Biochemist: The target is a DUF1642 domain-containing protein from Streptococcus, possibly just one domain of it, and the binder is a 79-residue minibinder.

Target sequence: MFLQDLEQLDEPETVKIPQMVADWIDVCKDNLAIGLYTAMNPDFLKQWNKNDELICWIRKISNQELFARAWLGGYEVEQEKRYKIYIKSTGQDLFNNKGNLRFMYKVHADNTGFFFTKSELEENSLGWVFDCPGIEIEEVKE

Starting binder sequence: GYEELLEFFRERLRSPRRQSIVLFFLIREMGEQQLRKYEEKAANGEATPEVRRNIRILRIFLEAAAEAQAEAEAEAAAQ

Structure prediction before any mutation:
Amino acid sequence: MFLQDLEQLDEPETVKIPQMVADWIDVCKDNLAIGLYTAMNPDFLKQWNKNDELICWIRKISNQELFARAWLGGYEVEQEKRYKIYIKSTGQDLFNNKGNLRFMYKVHADNTGFFFTKSELEENSLGWVFDCPGIEIEEVKE
Amino acid sequence: GYEELLEFFRERLRSPRRQSIVLFFLIREMGEQQLRKYEEKAANGEATPEVRRNIRILRIFLEAAAEAQAEAEAEAAAQ
Repeated sequence: MFLQDLEQLDEPETVKIPQMVADWIDVCKDNLAIGLYTAMNPDFLKQWNKNDELICWIRKISNQELFARAWLGGYEVEQEKRYKIYIKSTGQDLFNNKGNLRFMYKVHADNTGFFFTKSELEENSLGWVFDCPGIEIEEVKE
Repeated sequence: GYEELLEFFRERLRSPRRQSIVLFFLIREMGEQQLRKYEEKAANGEATPEVRRNIRILRIFLEAAAEAQAEAEAEAAAQ
């Protein structure tokens, strides 16, 4: 029983990790000591990476396991949250028409051109929508 | 040195300090995977000082992991 527990590993499945963790794995790919220390002693991570969010993330044991699984078996980066953005007073939705972003009335609801990541909004100088009282932001659920 | 690094790995891998049995085996697999990578580099003529150092570090780590497993097996047998 106990020996089997020591030798028993979950079969690696494709894990989903935050982008910041994926970036850290890329940094560590040729630096073995940092990779092992990250999994074994997260407090030393501060010497190599000043991202407090990453440090807090890796302190949780389940995330240490997720880090090791991602390292060994590969990973997918968690999809950025996608948002639907519309003007409260008019109901017009932000729409990406072949790179031309504008607010319009929705004619057909099946078009993913109505969905945006925060990065996409910021790249198009629309980051202000997150702080604008006249705008409603709705997270797209899968 | 060797002794200090071996004791560092021993401290992190011993049963009372090990935070998860699953994590232990995952970290050991990380070490085994990396050792194979560096041994292949050395066999292909890329035995730089860095590659040789990493091979030594990995062998010390895996020695500590084998000790931790043997200690855990001995504890189970003494039930």

Which part of the target is the site?

Structural biologist: A mostly helical surface with hydrophobic residues such as Leu32, Leu36, Tyr37, Met40, Ala68, Trp71 and Leu72, alongside polar ones such as Arg59, Gln64 and Glu65. All the structures and binding effects we discuss are computed, not measured. Each trial makes an edit to the parent sequence, the best design so far. At the outset, the binder has no reliably predicted position on the target.

Biochemist: What does Met30Tyr do, in the binder's second helix?

Structural biologist: It is predicted to impair binding. A flexible side chain becomes a rigid aromatic one, but neither version docks convincingly, so contacts cannot explain the loss.

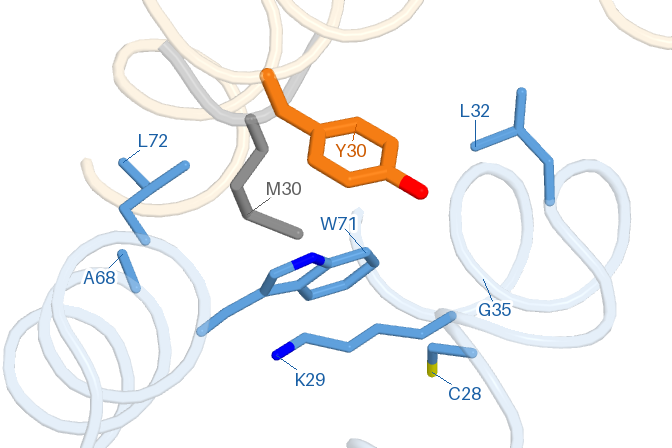
Binder edit Met30Tyr, with the old side chain in gray, the new one in orange and target residues, including Leu32, Trp71 and Leu72, in blue. Throughout, dashed lines are the polar contacts of just the one model drawn; the text goes by what most predictions agree on, which may be fewer bonds.

Biochemist: And Phe9Ile, in the first helix?

Structural biologist: Predicted affinity decreases. Isoleucine stays hydrophobic but gives up the flat ring and branches near the backbone. With the placement still uncertain, I cannot say which difference matters.

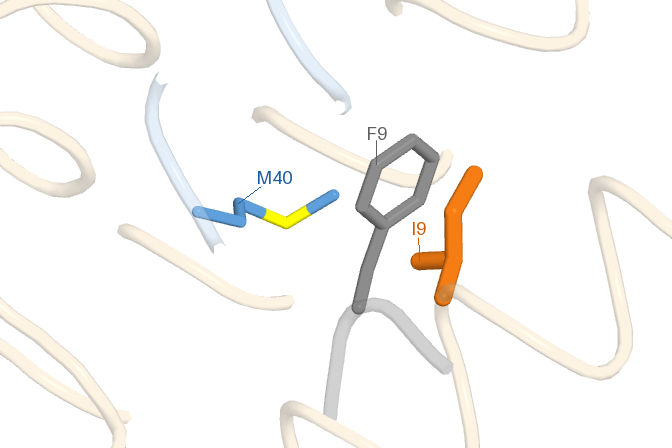
Binder edit Phe9Ile, with target Met40.

Biochemist: How does Gln33Leu fare, in the second helix?

Structural biologist: It ranks lower. Leucine cannot make the hydrogen bonds of glutamine's amide, though there is no dependable model to show a bond being lost.

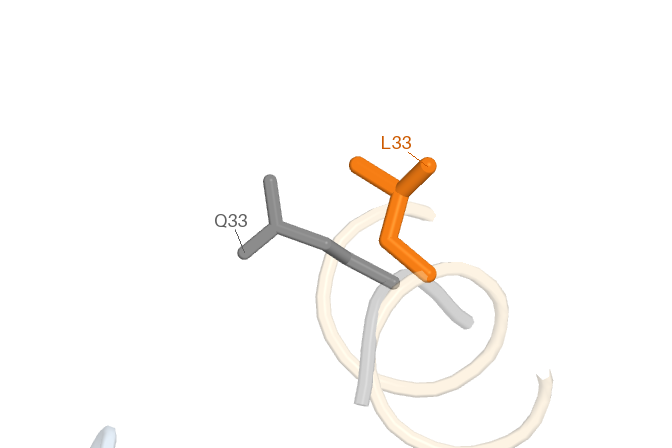
Binder edit Gln33Leu, with the old binder overlaid on the new pose and no target residue near enough to draw.

Biochemist: What about Leu26Gly, in the same helix?

Structural biologist: This edit is predicted to impair binding. Glycine removes the side chain and tends to loosen helices. Either might contribute, but the binding geometry remains unresolved.

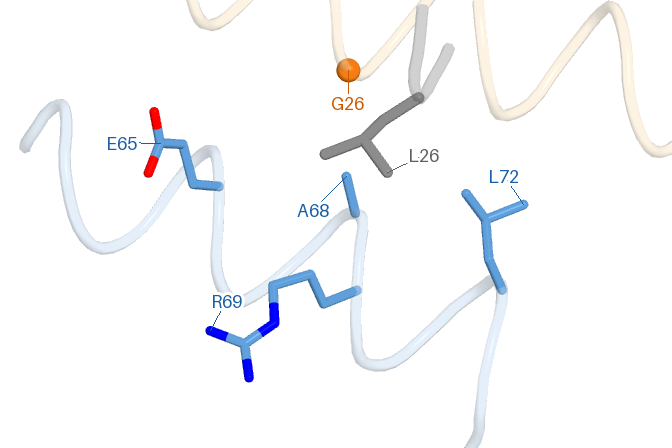
Binder edit Leu26Gly, with target Glu65, Ala68, Arg69 and Leu72.

Biochemist: What happens with Ser20Gln, in the loop before that helix?

Structural biologist: Predicted affinity decreases with the longer polar side chain. There are no trustworthy contacts, before or after, to say why.

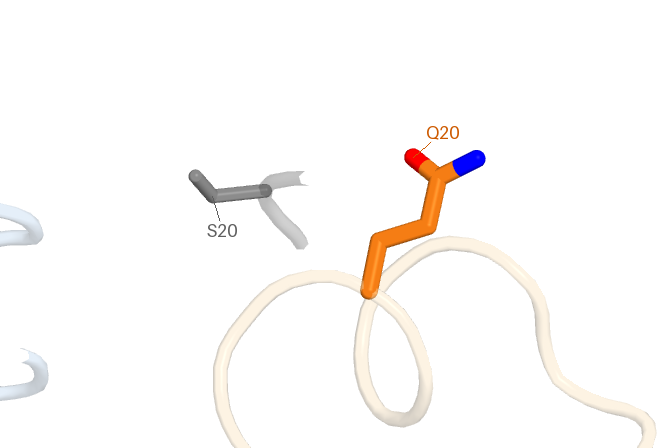
Binder edit Ser20Gln, with the old binder overlaid on the new pose and no target residue within drawing range.

Biochemist: And Asn54Ser, in the third helix?

Structural biologist: It ranks about level with the parent sequence and is not kept. One small polar residue replaces another, and the binder still finds no definite position.

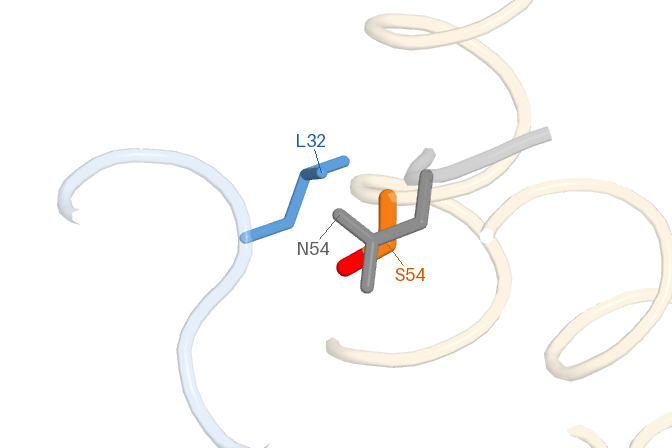
Binder edit Asn54Ser, with target Leu32.

Biochemist: What does Ala76Asn do, near that helix's end?

Structural biologist: Predicted affinity is essentially unchanged. Asparagine suits helices less well than alanine, but that makes no evident difference here, and docking stays uncertain.

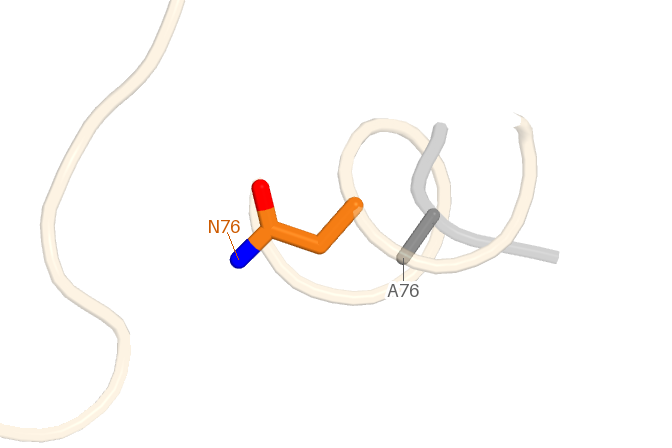
Binder edit Ala76Asn, with the old binder overlaid on the new pose and no target residue close enough to show.

Biochemist: Back in the second helix, how does Met30Val compare?

Structural biologist: It ranks lower, again without a credible pose. Both a bulkier ring and a shorter branched group now trail methionine, which suggests that its length and flexibility are useful.

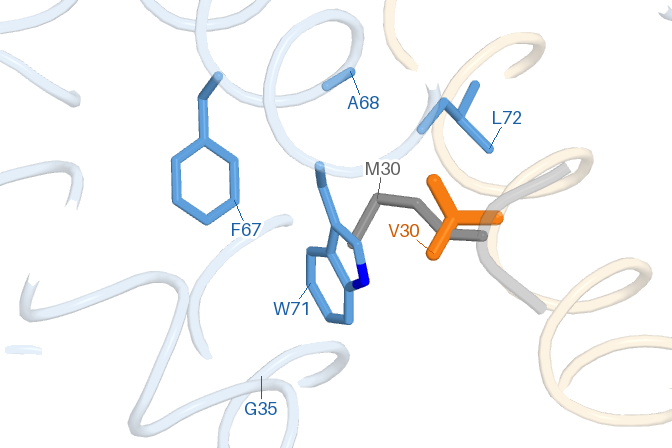
Binder edit Met30Val, with target Phe67, Ala68, Trp71 and Leu72.

Biochemist: What about Ile27Leu, a turn earlier?

Structural biologist: It is predicted to impair binding. These residues are isomers, so shape may matter, but the models are too uncertain to show how.

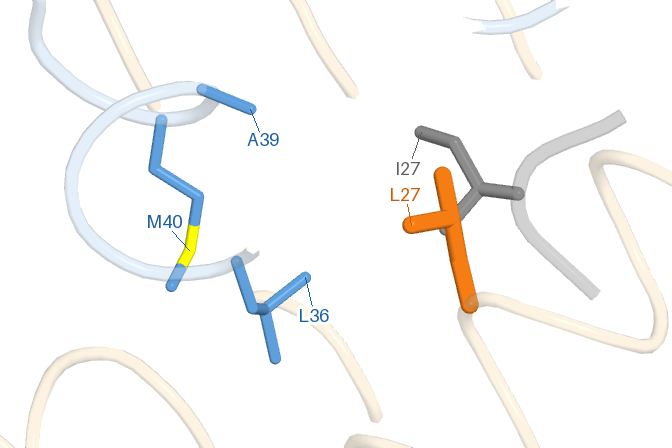
Binder edit Ile27Leu, with target Leu36, Ala39 and Met40.

Biochemist: And Ala76Glu, in the third helix?

Structural biologist: The ranking hardly moves, and no clear binding mode emerges. This position seems as indifferent to a negative charge as to an amide.

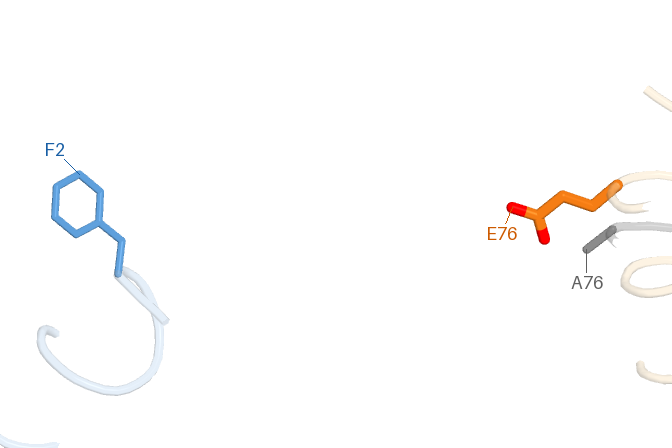
Binder edit Ala76Glu, with target Phe2.

Biochemist: What comes of Gln33Tyr, in the second helix?

Structural biologist: Predicted affinity decreases. Leucine and tyrosine both fall behind glutamine, perhaps because a flexible amide fits best, although no reliable contacts support that yet.

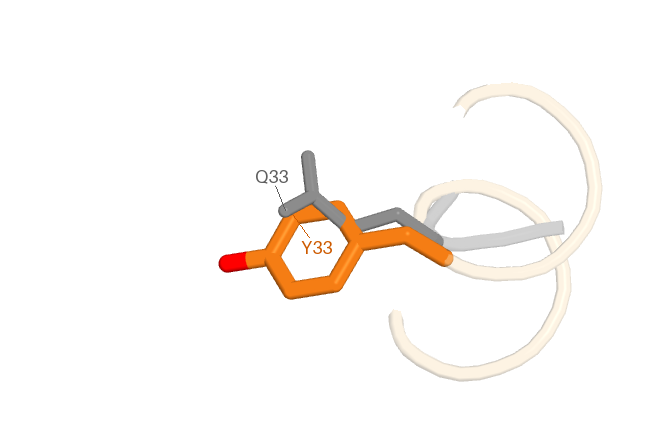
Binder edit Gln33Tyr, with the old binder overlaid on the new pose and no target residue near enough to appear.

Biochemist: How about Ile27Trp, in that helix too?

Structural biologist: It ranks about the same, and the complex is still poorly defined. Since leucine ranks lower here and the much larger tryptophan does not, no simple size rule fits.

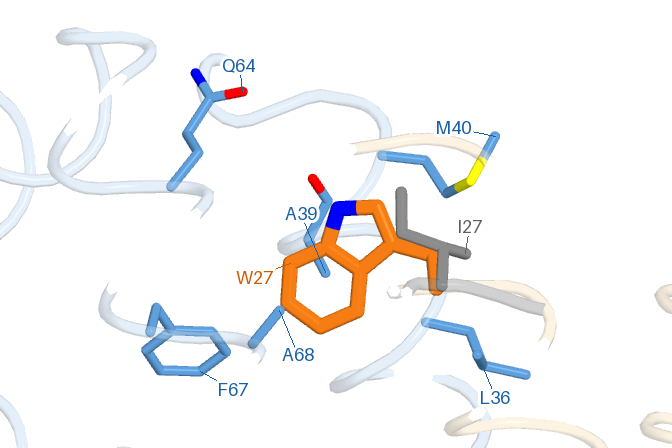
Binder edit Ile27Trp, with target Leu36, Met40, Phe67 and Ala68.

Biochemist: And Tyr38Lys, farther along it?

Structural biologist: Predicted binding is little changed. Trading the ring for a positively charged chain does not settle the binder on the target, so the parent sequence remains the starting design.

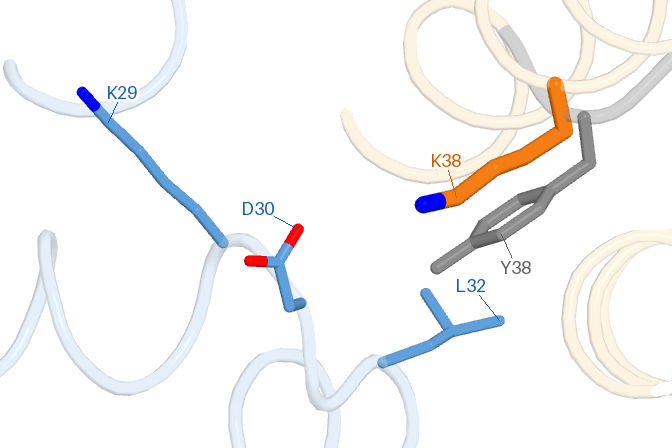
Binder edit Tyr38Lys, with target Lys29, Asp30 and Leu32.

Biochemist: What does Leu23Gln do, early in the second helix?

Structural biologist: It is predicted to improve binding, and the variant becomes the parent sequence. With leucine there was no dependable pose. Now the binder has a defined position, with its Gln23 resting against target Gln64 and hydrogen bonding to it. Amides can both donate and accept hydrogen bonds, so this pairing plausibly helps locate the helix in a way leucine cannot.

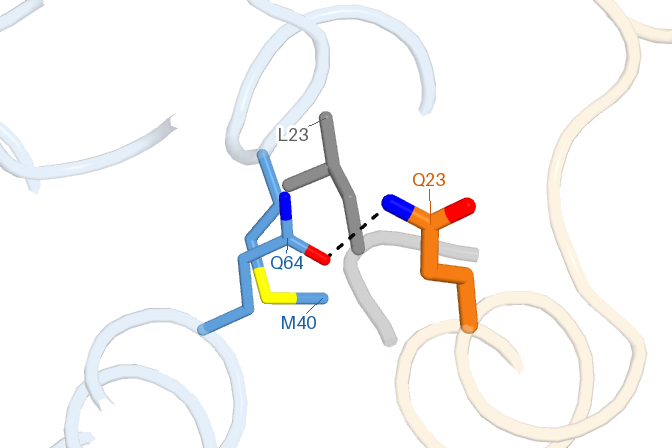
Binder edit Leu23Gln, with target Met40 and Gln64 and the old binder overlaid on the new pose.

Biochemist: What about Gln23Tyr, at the same position?

Structural biologist: Predicted affinity increases greatly, and the edit is carried forward. The contact and hydrogen bond with target Gln64 disappear, and binder Tyr23 lies against target Met40 instead. Aromatic rings associate well with methionine's polarizable, sulfur-containing side chain, which may be worth more than an amide hydrogen bond competing with water. Hydrophobicity alone seems insufficient, given how leucine fares.

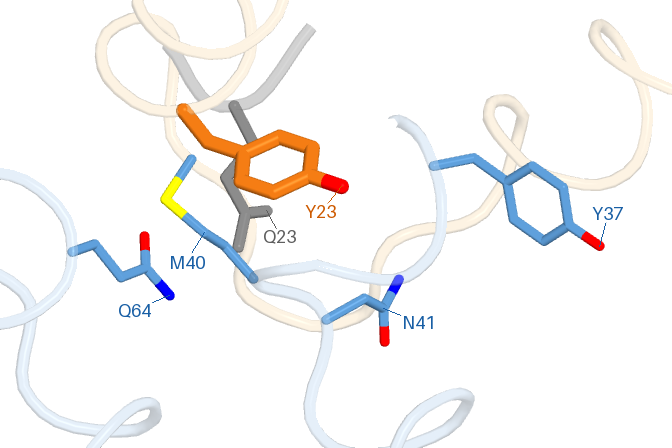
Binder edit Gln23Tyr, with target Tyr37, Met40, Asn41 and Gln64.

Biochemist: And Leu26Met, one turn along?

Structural biologist: It ranks higher and joins Tyr23 in the parent sequence. Binder Leu26 already touches target Met40, Glu65 and Ala68. Methionine keeps those neighbors and also reaches Gln64, so its longer, unbranched chain may fit this partly polar surface better. That agrees with glycine, which offers no reach, ranking lower earlier.

Elsewhere, the backbone of binder Met30 gains a hydrogen bond to target Trp71, while binder Arg17 comes near target Arg59, a potentially repulsive pairing. The predicted benefit may therefore involve a wider adjustment of the interface.

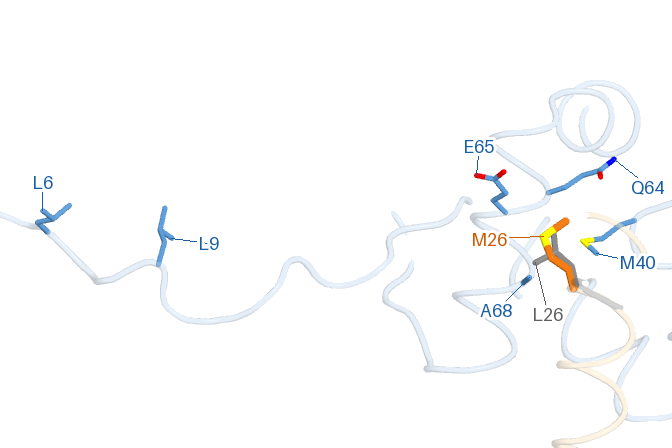
Binder edit Leu26Met, with target Met40, Gln64, Glu65 and Ala68.

Biochemist: With Met26 in place, what does Tyr23Leu do?

Structural biologist: It is predicted to impair binding severely, so tyrosine stays. Restoring the original leucine takes away the ring that meets target Met40, and the binder's position becomes uncertain again. Met26 evidently cannot hold the pose without help from position 23, where the predicted order is tyrosine, then glutamine, then leucine.

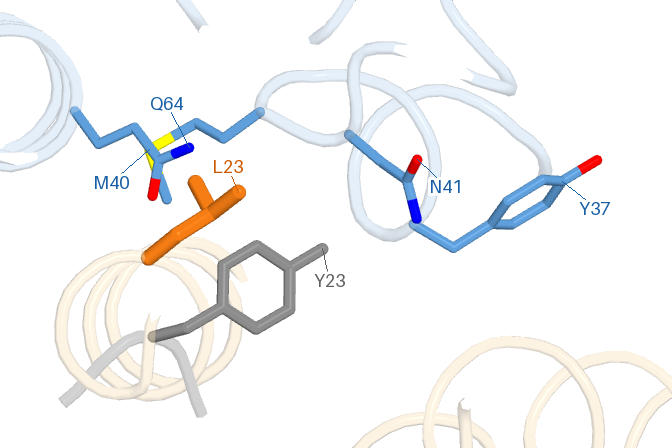
Binder edit Tyr23Leu, with target Tyr37, Met40, Asn41 and Gln64.

Biochemist: How does Ile57Met fare, in the third helix?

Structural biologist: Predicted affinity decreases, and isoleucine is retained. Binder Ile57 sits against target Ala33, and methionine touches both Ala33 and Leu32. However, the hydrogen bond between the binder's Met30 backbone and target Trp71 is lost. The longer side chain may nudge the binder out of its better fit, so touching more of the target need not help.

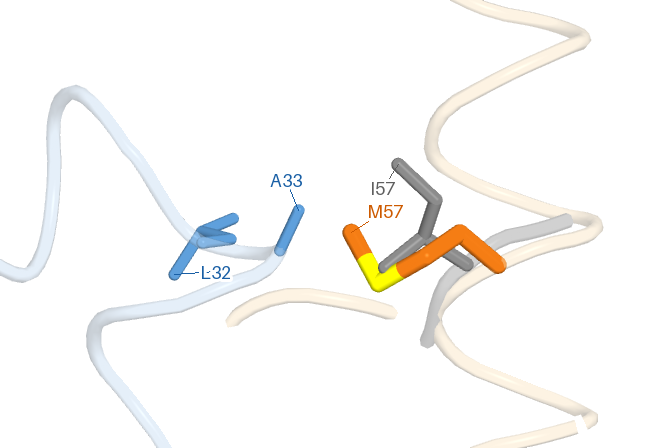
Binder edit Ile57Met, with target Leu32 and Ala33.

Biochemist: And Pro16Tyr, in the loop after the first helix?

Structural biologist: It ranks far lower and is dropped. Proline makes no consistent contact with the target, whereas tyrosine hydrogen bonds to the backbone of target Met40 and leans on Asn41. Binder Arg17 also moves away from target Arg59. Those changes look favorable, but the Met30 backbone bond to Trp71 disappears again, and the contacts alone hardly explain so large a fall. Proline restricts the backbone, so it may hold the loop in a shape that positions the helices.

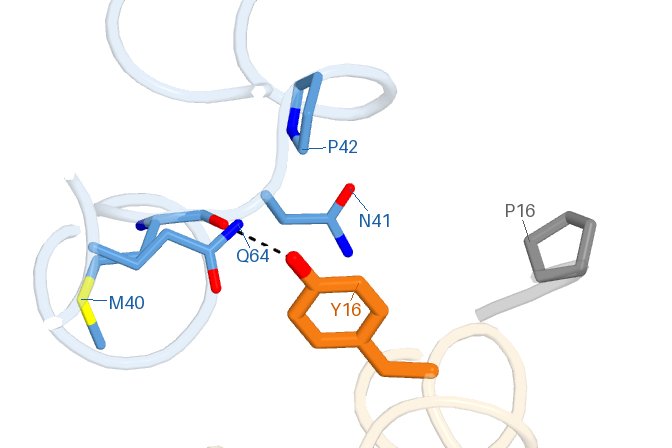
Binder edit Pro16Tyr, with target Met40, Asn41, Pro42 and Gln64 and the old binder overlaid on the new pose.

Biochemist: Which design comes out best overall?

Structural biologist: The one carrying Leu23Tyr, reached by way of glutamine, and Leu26Met. It ranks far higher than the start and has a confidently predicted interface, though whether it really binds is unknown.

Final binder sequence: GYEELLEFFRERLRSPRRQSIVYFFMIREMGEQQLRKYEEKAANGEATPEVRRNIRILRIFLEAAAEAQAEAEAEAAAQ

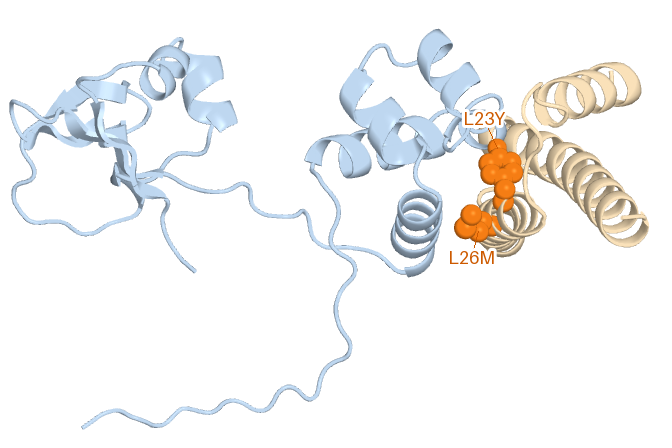
The whole final complex, with the target in pale blue, the binder in pale orange and the side chains that differ from the start as orange spheres.

Biochemist: So what does this target want from a binder?

Structural biologist: The predictions favor a central helix that covers the surface from target Met40 to Trp71 and Leu72. On the binder, that means an aromatic ring at 23, tyrosine being the one tried, and flexible methionines at 26 and 30. Met30 lies among target Leu36, Met40, Phe67, Ala68, Trp71 and Leu72. Binder Gln33 supplies an amide, hydrogen bonding to target Trp71 and the backbone of Leu72. These final contacts may explain the early preferences at 30 and 33, although those trials lacked reliable poses.

Mostly hydrophobic side chains on the other helices complete the modelled interface. Binder Phe8, Phe9, Arg12 and Phe61 gather around target Tyr37, and the compact Ile57 meets Ala33. Binder Gln34, Tyr38, Asn54 and Leu58 border target Leu32, though positions 38 and 54 tolerated edits before the pose was defined.

The predictions argue against leucine at binder position 23 or 27, glycine at 26, tyrosine or valine at 30, leucine or tyrosine at 33, isoleucine at 9 and glutamine at 20. They also favor keeping Pro16 and Ile57 over replacements that add local contacts but lose the hydrogen bond to target Trp71.